# Mutating an antibody Fv against a YdhG-like domain-containing protein

The target, a YdhG-like domain-containing protein from Alphaproteobacteria: MVQSKAADVDTFLADADPARRPWLEKLRQMVRTNLPGHVEGMQWGMPVYSVDGKAIIAFASQKQYVSIYLTGVTIPPQHEEAWSKLDHGKGCVRFRKAEKIEFDLLAAILRDGVKA

The starting Fv (H: and L: mark its heavy and light chains, each numbered sequentially; unprefixed residues are the target's): VH: QVQLQQSDAELVKPGASVKISCKASGYTFTAFPMHWAKQKPEQGLEWIGYIDSEEDEIKYNEKFKGKATLTADKSSSTAYMQLNSLTSEDSAVYFCKRLFSNHWGQGTTLTVSS VL: DIQMTQSPASLSVSVGETVTITCRASENIGKSVAWYQQKQGKSPQLLVYAASNLADGVPSRFSGSGSGTQYSLKINSLQSEDFGSYYCQHTLYLELTFGGGTRLEIK

The predicted pose of the binder on its target:
């Protein structure tokens, strides 16, 4: 797992690979807009978004892909078909090309799927 | 639900080895590093190391190199910690903890007694 | 490696008193600090995350503060259930480093 040395998300984005940075910035804004009550911070070498002390979503710029961890999210039934087409595990999804990140789908999943 | 179930307490003799298990459920085991920590009676928590099964990466606290060996079995979603050449200083409760989880395993008590 | 220096190591206090526990990080870790409470024989329980945010279900008499290298946990008007051990932890990197702990005992 690639770890950033940044102490805040602004620095994480400033240090990011220039080719990925615009998409990571868009990912940040998507999460912030769609996760009310969030606390944003650097944890474990990556941006992490928490509600009430529970990590809900995090993302990392790995060597070969962007990883998105959905640790506080249940995939809603109405999104399962689209989700199944992604390179995902239980609790994570990967995008080899950051421009291919499914922002609208992930936003909908956050709005509909955050665990109590 | 993420759950971490640790193996039962062990009573062992000095010089022996022990292997403590941590069985994970409720998530994709390889997607998240597993941490181990030690707590002696009336003492603080010490980080032992982590294993990242996806990247085949293991990192140890320098204090525990040679004492602890971390392994994992992906097919059973189980992390293991082997402790070698046991002495009374190894008597402690040992915890596993997954990255992103606020929950710890329940702890495994190890007693090394002659 | 980041070192976390926690003080005091122990306190003997009465119900109703106010307590402050401190941690110093050996380098700037921003707000990447968690505080845990641990009862004897139990696993640690999260109290505070990101330096100042209360975890779900934690009473408002607990508060966290700090940034950079200096952090505090404050407990106002102690209750009998608050006695136990407290730990700070940096959460910036995968290497988990804990403070030495503070044992809070009934006077």
């Amino acid at each position: 797992m690639v770890q950033s040395k940044a102490a805040d998300v602004d620095t994480f984005l400033a240090d990011a690979d220039p080719a990925r940075r615009p998409w990571l910035e868009k990912l940040r804004q998507m999460v912030r807009t769609n996760l009310p009550g969030h606390v944003e911070g650097m944890q474990w070498g990556m941006p992490v978004y928490s509600v009430d002390g529970k990590a809900i979503i995090a993302f990392a710029s790995q060597k070969q892909y962007v990883s998105i961890y959905l640790t506080g999210v249940t995939i809603p039934p109405q999104h399962e078909e689209a989700w199944s087409k992604l390179d995902h595990g239980k609790g994570c999804v990967r995008f080899r090309k950051a421009e291919k990140i499914e922002f609208d789908l992930l936003a909908a999943i956050l709005r509909d799927g955050v665990k109590a | 639900q993420v759950q971490l179930q640790q193996s039962d307490a062990e009573l062992v003799k000095p010089g022996a080895s022990v292997k403590i298990s941590c069985k994970a459920s409720g998530y994709t085991f390889t997607a998240f590093p597993m941490h181990w920590a030690k707590q002696k009676p009336e003492q603080g928590l010490e980080w032992i190391g982590y294993i990242d099964s996806e990247e085949d990466e293991i990192k140890y606290n320098e204090k525990f190199k040679g004492k602890a060996t971390l392994t994992a079995d992906k097919s059973s979603s189980t992390a293991y910690m082997q402790l070698n050449s046991l002495t009374s200083e190894d008597s402690a409760v040992y915890f596993c903890k997954r990255l992103f989880s606020n929950h710890w395993g329940q702890g495994t008590t190890l007693t090394v007694s002659s | 490696d980041i070192q976390m220096t926690q003080s005091p190591a122990s306190l003997s206090v009465s119900v109703g008193e106010t307590v402050t526990i401190t941690c110093r990080a050996s380098e700037n870790i921003g707000k990447s600090v968690a505080w845990y409470q641990q009862k004897q024989g139990k696993s640690p329980q999260l109290l505070v995350y990101a330096a100042s945010n209360l975890a779900d279900g934690v009473p408002s008499r607990f508060s966290g503060s700090g940034s950079g290298t200096q952090y505090s946990l404050k407990i106002n008007s102690l209750q009998s259930e608050d006695f136990g051990s407290y730990y700070c932890q940096h959460t910036l990197y995968l290497e988990l480093t804990f403070g030495g702990g503070t044992r809070l005992e009934i006077k």

Every structure and binding outcome here came from prediction, and nothing was measured.

1. The first candidate paired H:L99F with L:T91N. H:L99, in CDR-H3, lay against M1 and W44, while L:T91, in CDR-L3, made a backbone hydrogen bond with W44. The pair was predicted to be harmless but no help, and the starting design remained the parent. The phenylalanine reached further, to M46 and Y69, and the asparagine added a hydrogen bond to Q43. However, H:F100 lost M46, so the new ring may partly have taken over its neighbor's job.

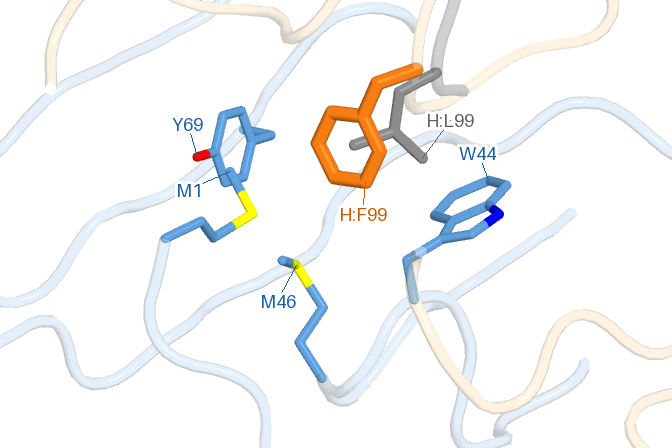
H:L99F beside M1, W44, M46 and Y69, with the old side chain in gray, the new one in orange and target residues in blue. Throughout, dashed lines are the polar contacts of just the one model drawn; the text goes by what most predictions agree on, which may be fewer bonds.

2. Next came L:D56G and L:L94F. L:D56, in CDR-L2, bonded backbone to backbone with D52, placing two negative charges close together; L:L94 touched M1 and hydrogen-bonded to Q3. Predicted binding was about the same, and neither mutation was kept. Glycine removed the charge conflict along with some contact, and phenylalanine added W44. Both backbone bonds survived, which may explain the tolerance.

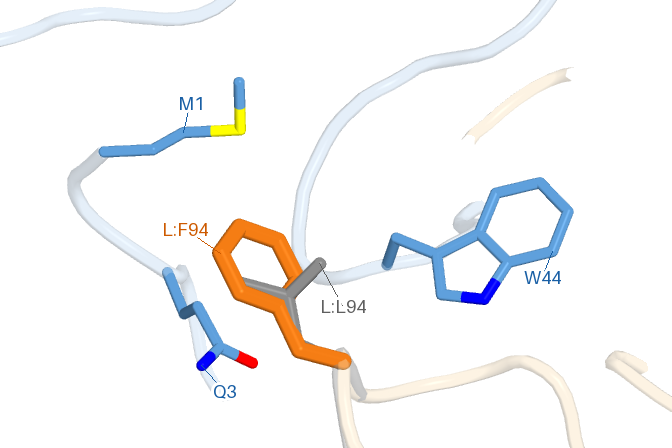
L:L94F with target residues M1, Q3 and W44.

3. H:Y50S shrank a CDR-H2 tyrosine that only grazed Q3, and H:L99V shortened the leucine resting on M1 and W44. This candidate was a poorer predicted binder and was dropped. It had no reliable pose, so its contacts could not be read. Shrinking two bulky residues may have removed support for the binding loops.

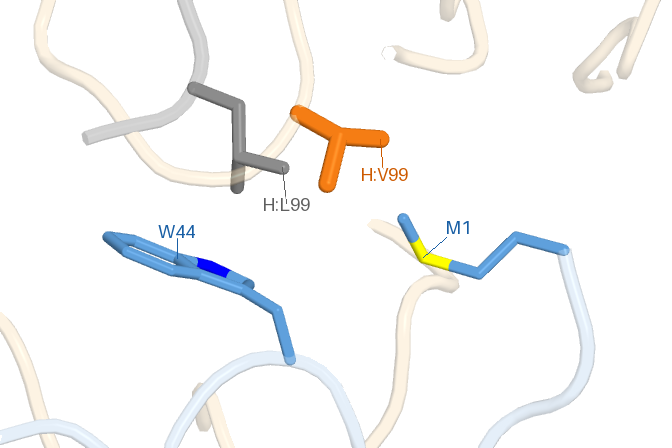
H:L99V near target residues M1 and W44.

4. H:P33Q replaced a CDR-H1 proline touching M1, while L:Y93R replaced a CDR-L3 tyrosine lying against K5. The result was a predicted gain, and both mutations entered the parent. The glutamine hardly reached M1, but the arginine hydrogen-bonded to the backbone of K5, and L:L92 picked up M42. Arginine can donate bonds to a backbone even beside a lysine, which may have helped, though neither mutation was tested alone.

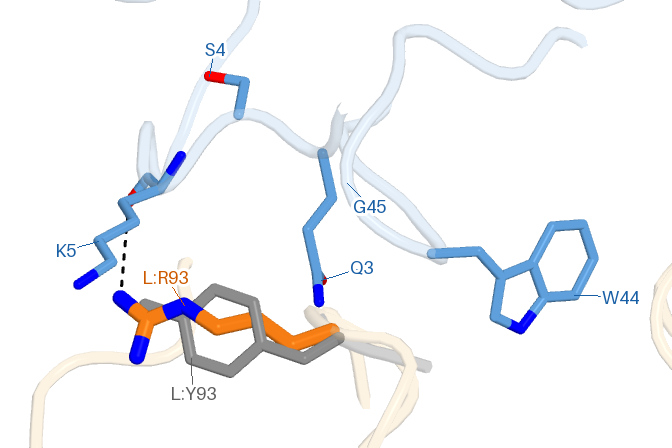
L:Y93R among target residues Q3, S4, K5, W44 and G45.

5. H:F32A removed a CDR-H1 ring that touched Y69 and T71, and H:D52V removed a CDR-H2 aspartate bonded to the backbone of M1. Predicted binding hardly changed, so the parent stayed. The pose shifted: the alanine made no lasting contact, H:T28 lost its side-chain contacts with K90, and the valine, H:F100 and L:L94 gathered around M1. The new nonpolar contacts may have offset the losses.

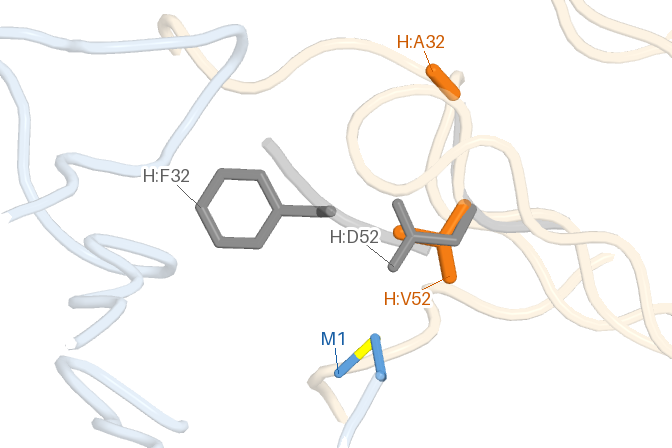
H:F32A and H:D52V near M1, with the old binder overlaid on the new pose.

6. This candidate combined H:S101D, at a CDR-H3 position without steady target contact, and L:A55L, at a CDR-L2 position just brushing D52 and G53. It was a far better predicted binder and became the parent. The aspartate settled against K54, where opposite charges plausibly helped, although no salt bridge appeared. The leucine still only skimmed the target, so any benefit from it was probably indirect. Further away, H:A31 gained K90, and H:E54 gained G89 and a hydrogen bond to the K90 backbone.

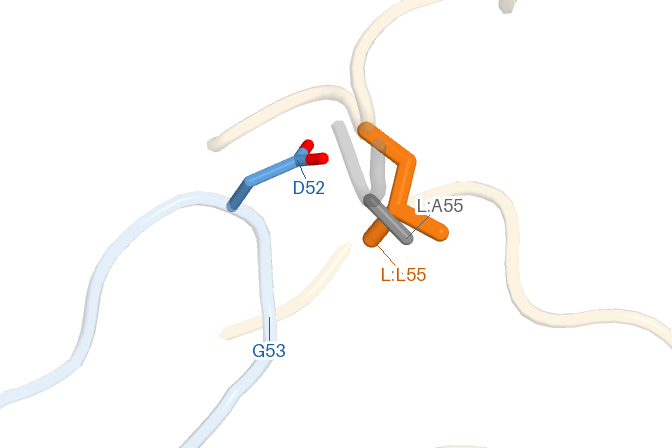
L:A55L next to target residues D52 and G53.

7. L:R93N and L:L94E changed adjacent CDR-L3 residues. The arginine now rested against K5, while the leucine touched Q3 and W44 and made a backbone bond to Q3. The candidate was expected to be a much weaker binder and was discarded. Asparagine lost K5, and glutamate kept touching Q3 and W44 but lost the bond. Since phenylalanine had been tolerated at L:94, a charge beside tryptophan was one plausible problem.

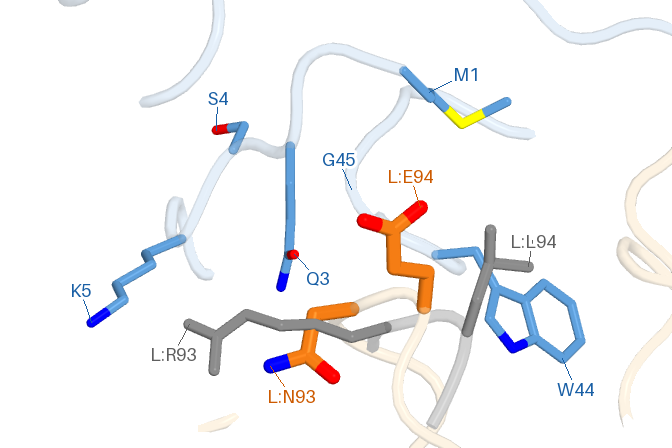
L:R93N and L:L94E with M1, Q3, S4, K5, W44 and G45.

8. H:E57G removed a CDR-H2 glutamate bonded to the backbone of M1. Alongside it, L:Y49R replaced a framework tyrosine that covered V39, S50, D52 and G53 and bonded to the backbones of the last two. A large predicted loss followed, leaving the parent in place. The pose moved, glycine had no steady contact, and arginine held only G53 and K54. A flexible, positive side chain next to K54 was probably a poor substitute for the broad ring.

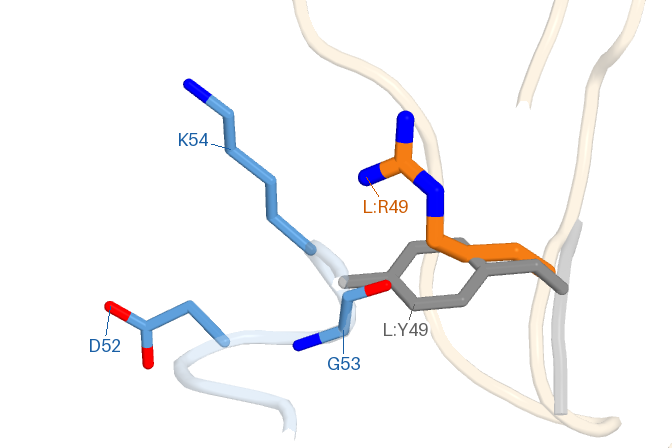
L:Y49R near D52, G53 and K54, with the old binder overlaid on the new pose.

9. H:E55Y changed a CDR-H2 glutamate that formed a salt bridge with R94. L:L92I changed a leucine that touched M42 and made backbone bonds with W44 and G45. These mutations were predicted to be neutral and were not carried forward. Tyrosine still hydrogen-bonded to R94, and isoleucine preserved the old contacts while adding A7. Each apparently did enough of its predecessor's work.

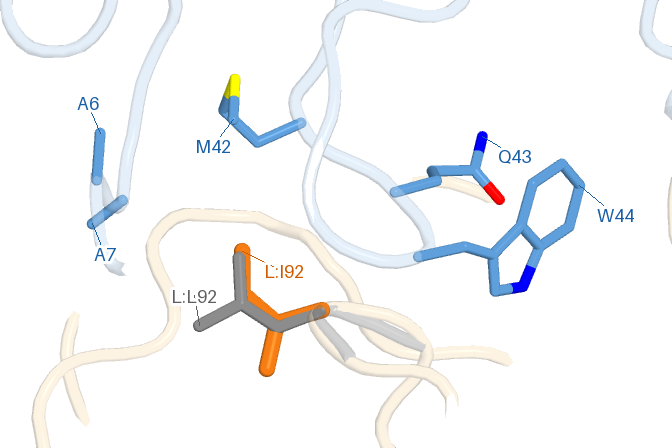
L:L92I among target residues A6, A7, M42, Q43 and W44.

10. H:F32Y added a hydroxyl to the ring touching T71, and L:L55A restored the alanine at the fringe of D52 and G53. Together they were predicted to be very harmful, and the parent was retained. Local contacts explained little, as both positions kept the same partners. More distantly, H:A31 and H:E54 lost their recent gains at G89 and K90. The leucine may have helped set the pose, though the hydroxyl could also have been responsible.

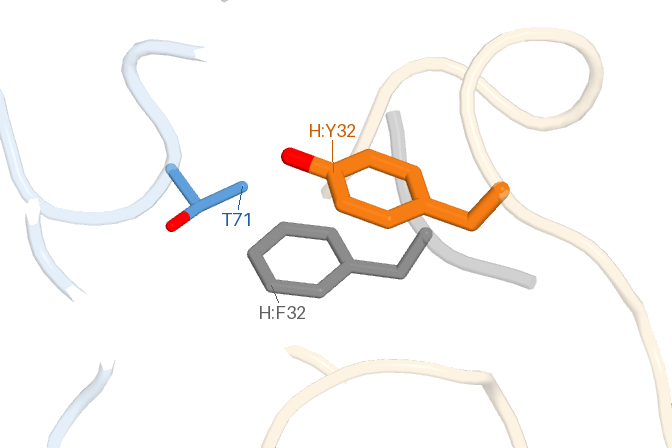
H:F32Y beside target residue T71.

11. The mutations here were H:T28L, at a CDR-H1 residue against K90, and L:E95Y, at a CDR-L3 residue in faint contact with Q3. This made a far poorer predicted binder, and both were dropped. Leucine still touched K90, while tyrosine found no steady partner. H:E54 lost G89 and H:E57 lost its bond to M1, but these small changes did not clearly account for so large a drop.

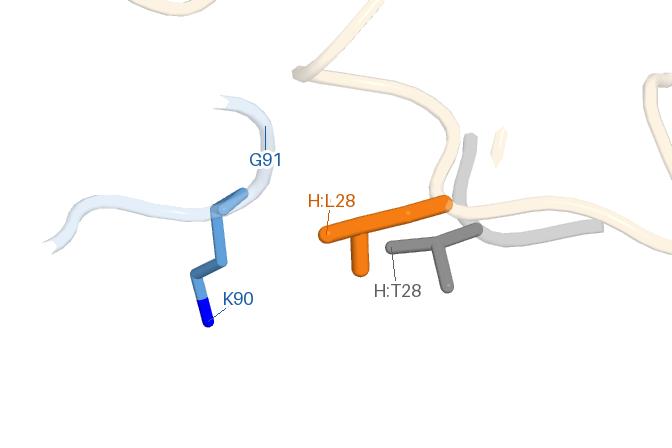
H:T28L near target residues K90 and G91.

12. H:L99T made the leucine against W44 smaller and more polar, and L:N53Q lengthened a CDR-L2 residue touching V39. The pair gave a predicted loss and was set aside. Glutamine kept V39, but threonine fell out of steady contact. With phenylalanine tolerated and both valine and threonine appearing in poorer candidates, H:99 seemed to need a large nonpolar side chain to reach W44.

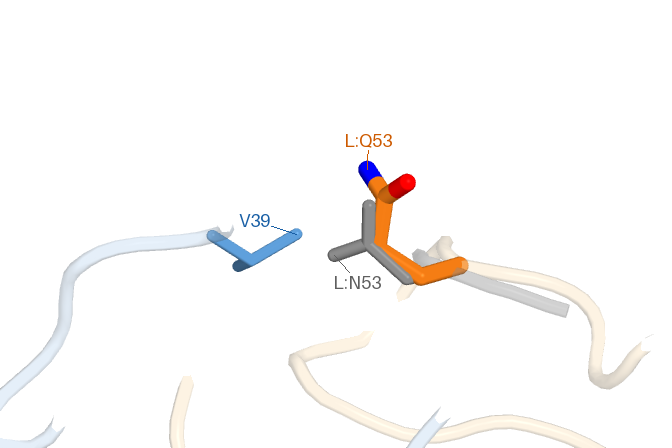
L:N53Q beside target residue V39.

13. H:E54Y replaced the CDR-H2 glutamate that touched G89, bonded to the K90 backbone and formed a salt bridge with R94. L:E95Q neutralized the glutamate at the edge of Q3. Much weaker binding was expected, so the parent stood. Tyrosine lay against Y65 and R94 and bonded to R96, giving up the old interactions; glutamine had no steady contact. The acid probably suited this basic patch better, although both candidates that removed L:E95 fared badly, so that change may also have mattered.

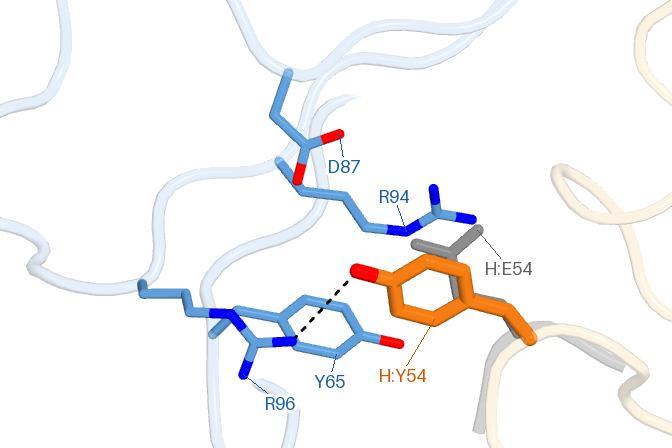
H:E54Y with Y65, D87, R94 and R96, the old binder overlaid on the new pose.

14. H:D101S returned the aspartate against K54 to serine, while L:S32A removed a CDR-L1 hydroxyl bonded to the backbone of M42. The predicted loss was large, and neither was adopted. Serine no longer held K54, alanine scarcely met M42, and the gains of H:A31 and H:E54 at G89 and K90 vanished again. Either missing polar group could have loosened the fit.

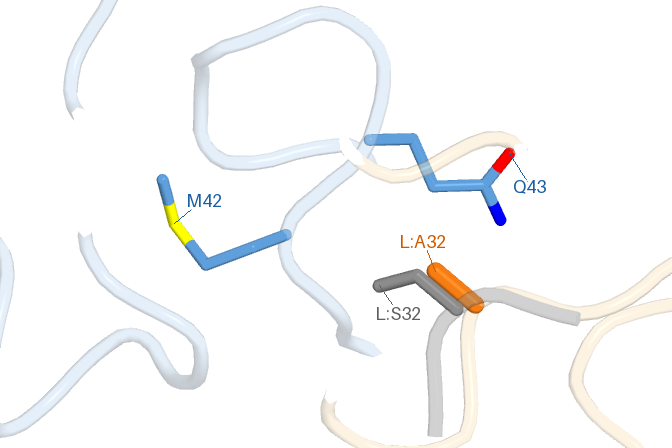
L:S32A with target residues M42 and Q43.

15. L:S32V changed the same M42-bonded serine, and L:L96T changed a CDR-L3 leucine that lightly touched W44. The candidate was a much poorer predicted binder and did not replace the parent. Valine pressed against M42 and Q43 but could not make the hydrogen bond, and threonine had no lasting contact. Both replacements of L:S32 pointed to a need for its hydroxyl, though each came with a second mutation.

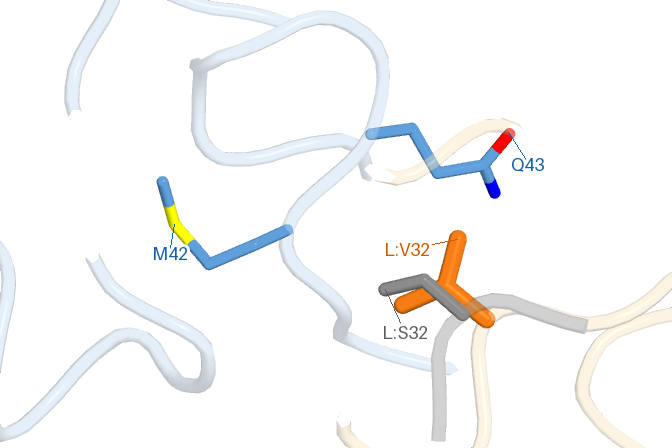
L:S32V against target residues M42 and Q43.

The best design was candidate 6, carrying H:P33Q, H:S101D, L:A55L and L:Y93R. It was a far better predicted binder than the start, with a confidently modelled interface.

Its sequence: VH: QVQLQQSDAELVKPGASVKISCKASGYTFTAFQMHWAKQKPEQGLEWIGYIDSEEDEIKYNEKFKGKATLTADKSSSTAYMQLNSLTSEDSAVYFCKRLFDNHWGQGTTLTVSS VL: DIQMTQSPASLSVSVGETVTITCRASENIGKSVAWYQQKQGKSPQLLVYAASNLLDGVPSRFSGSGSGTQYSLKINSLQSEDFGSYYCQHTLRLELTFGGGTRLEIK

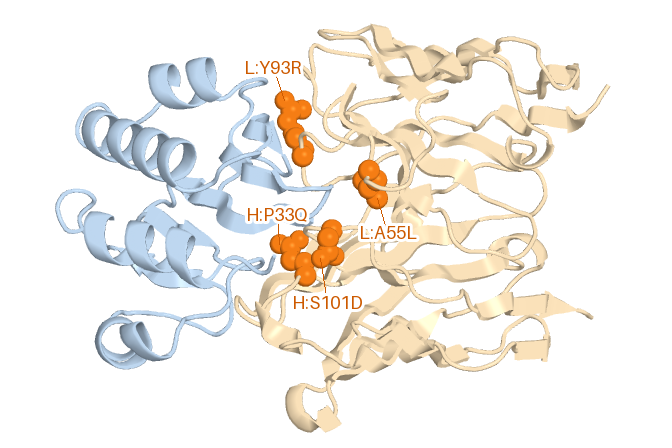
The final complex, with the target in pale blue, the binder in pale orange and side chains that differ from the start as orange spheres.

For this target, the predictions favored large nonpolar side chains around W44: leucine or phenylalanine at H:99 and L:94, with the untested H:F100 spanning W44, M46, A55, Y69 and T71. Nearby, L:T91 and L:L92 held W44 and G45 through backbone bonds and tolerated modest substitutions. The preferred surroundings were a serine hydroxyl at L:32 for the M42 backbone, arginine at L:93 beside K5, and tyrosine at L:49 across V39, S50, D52 and G53.

The basic patches were best met by acids, H:E54 at K90 and R94 and H:D101 at K54, the latter together with leucine at L:55. The predictions argued against shrinking H:99, charging L:94, placing arginine at L:49, stripping the hydroxyl from L:32, or removing the acids at H:54, H:57, H:101 and L:95. Because mutations always came in pairs, each of these preferences remained an inference.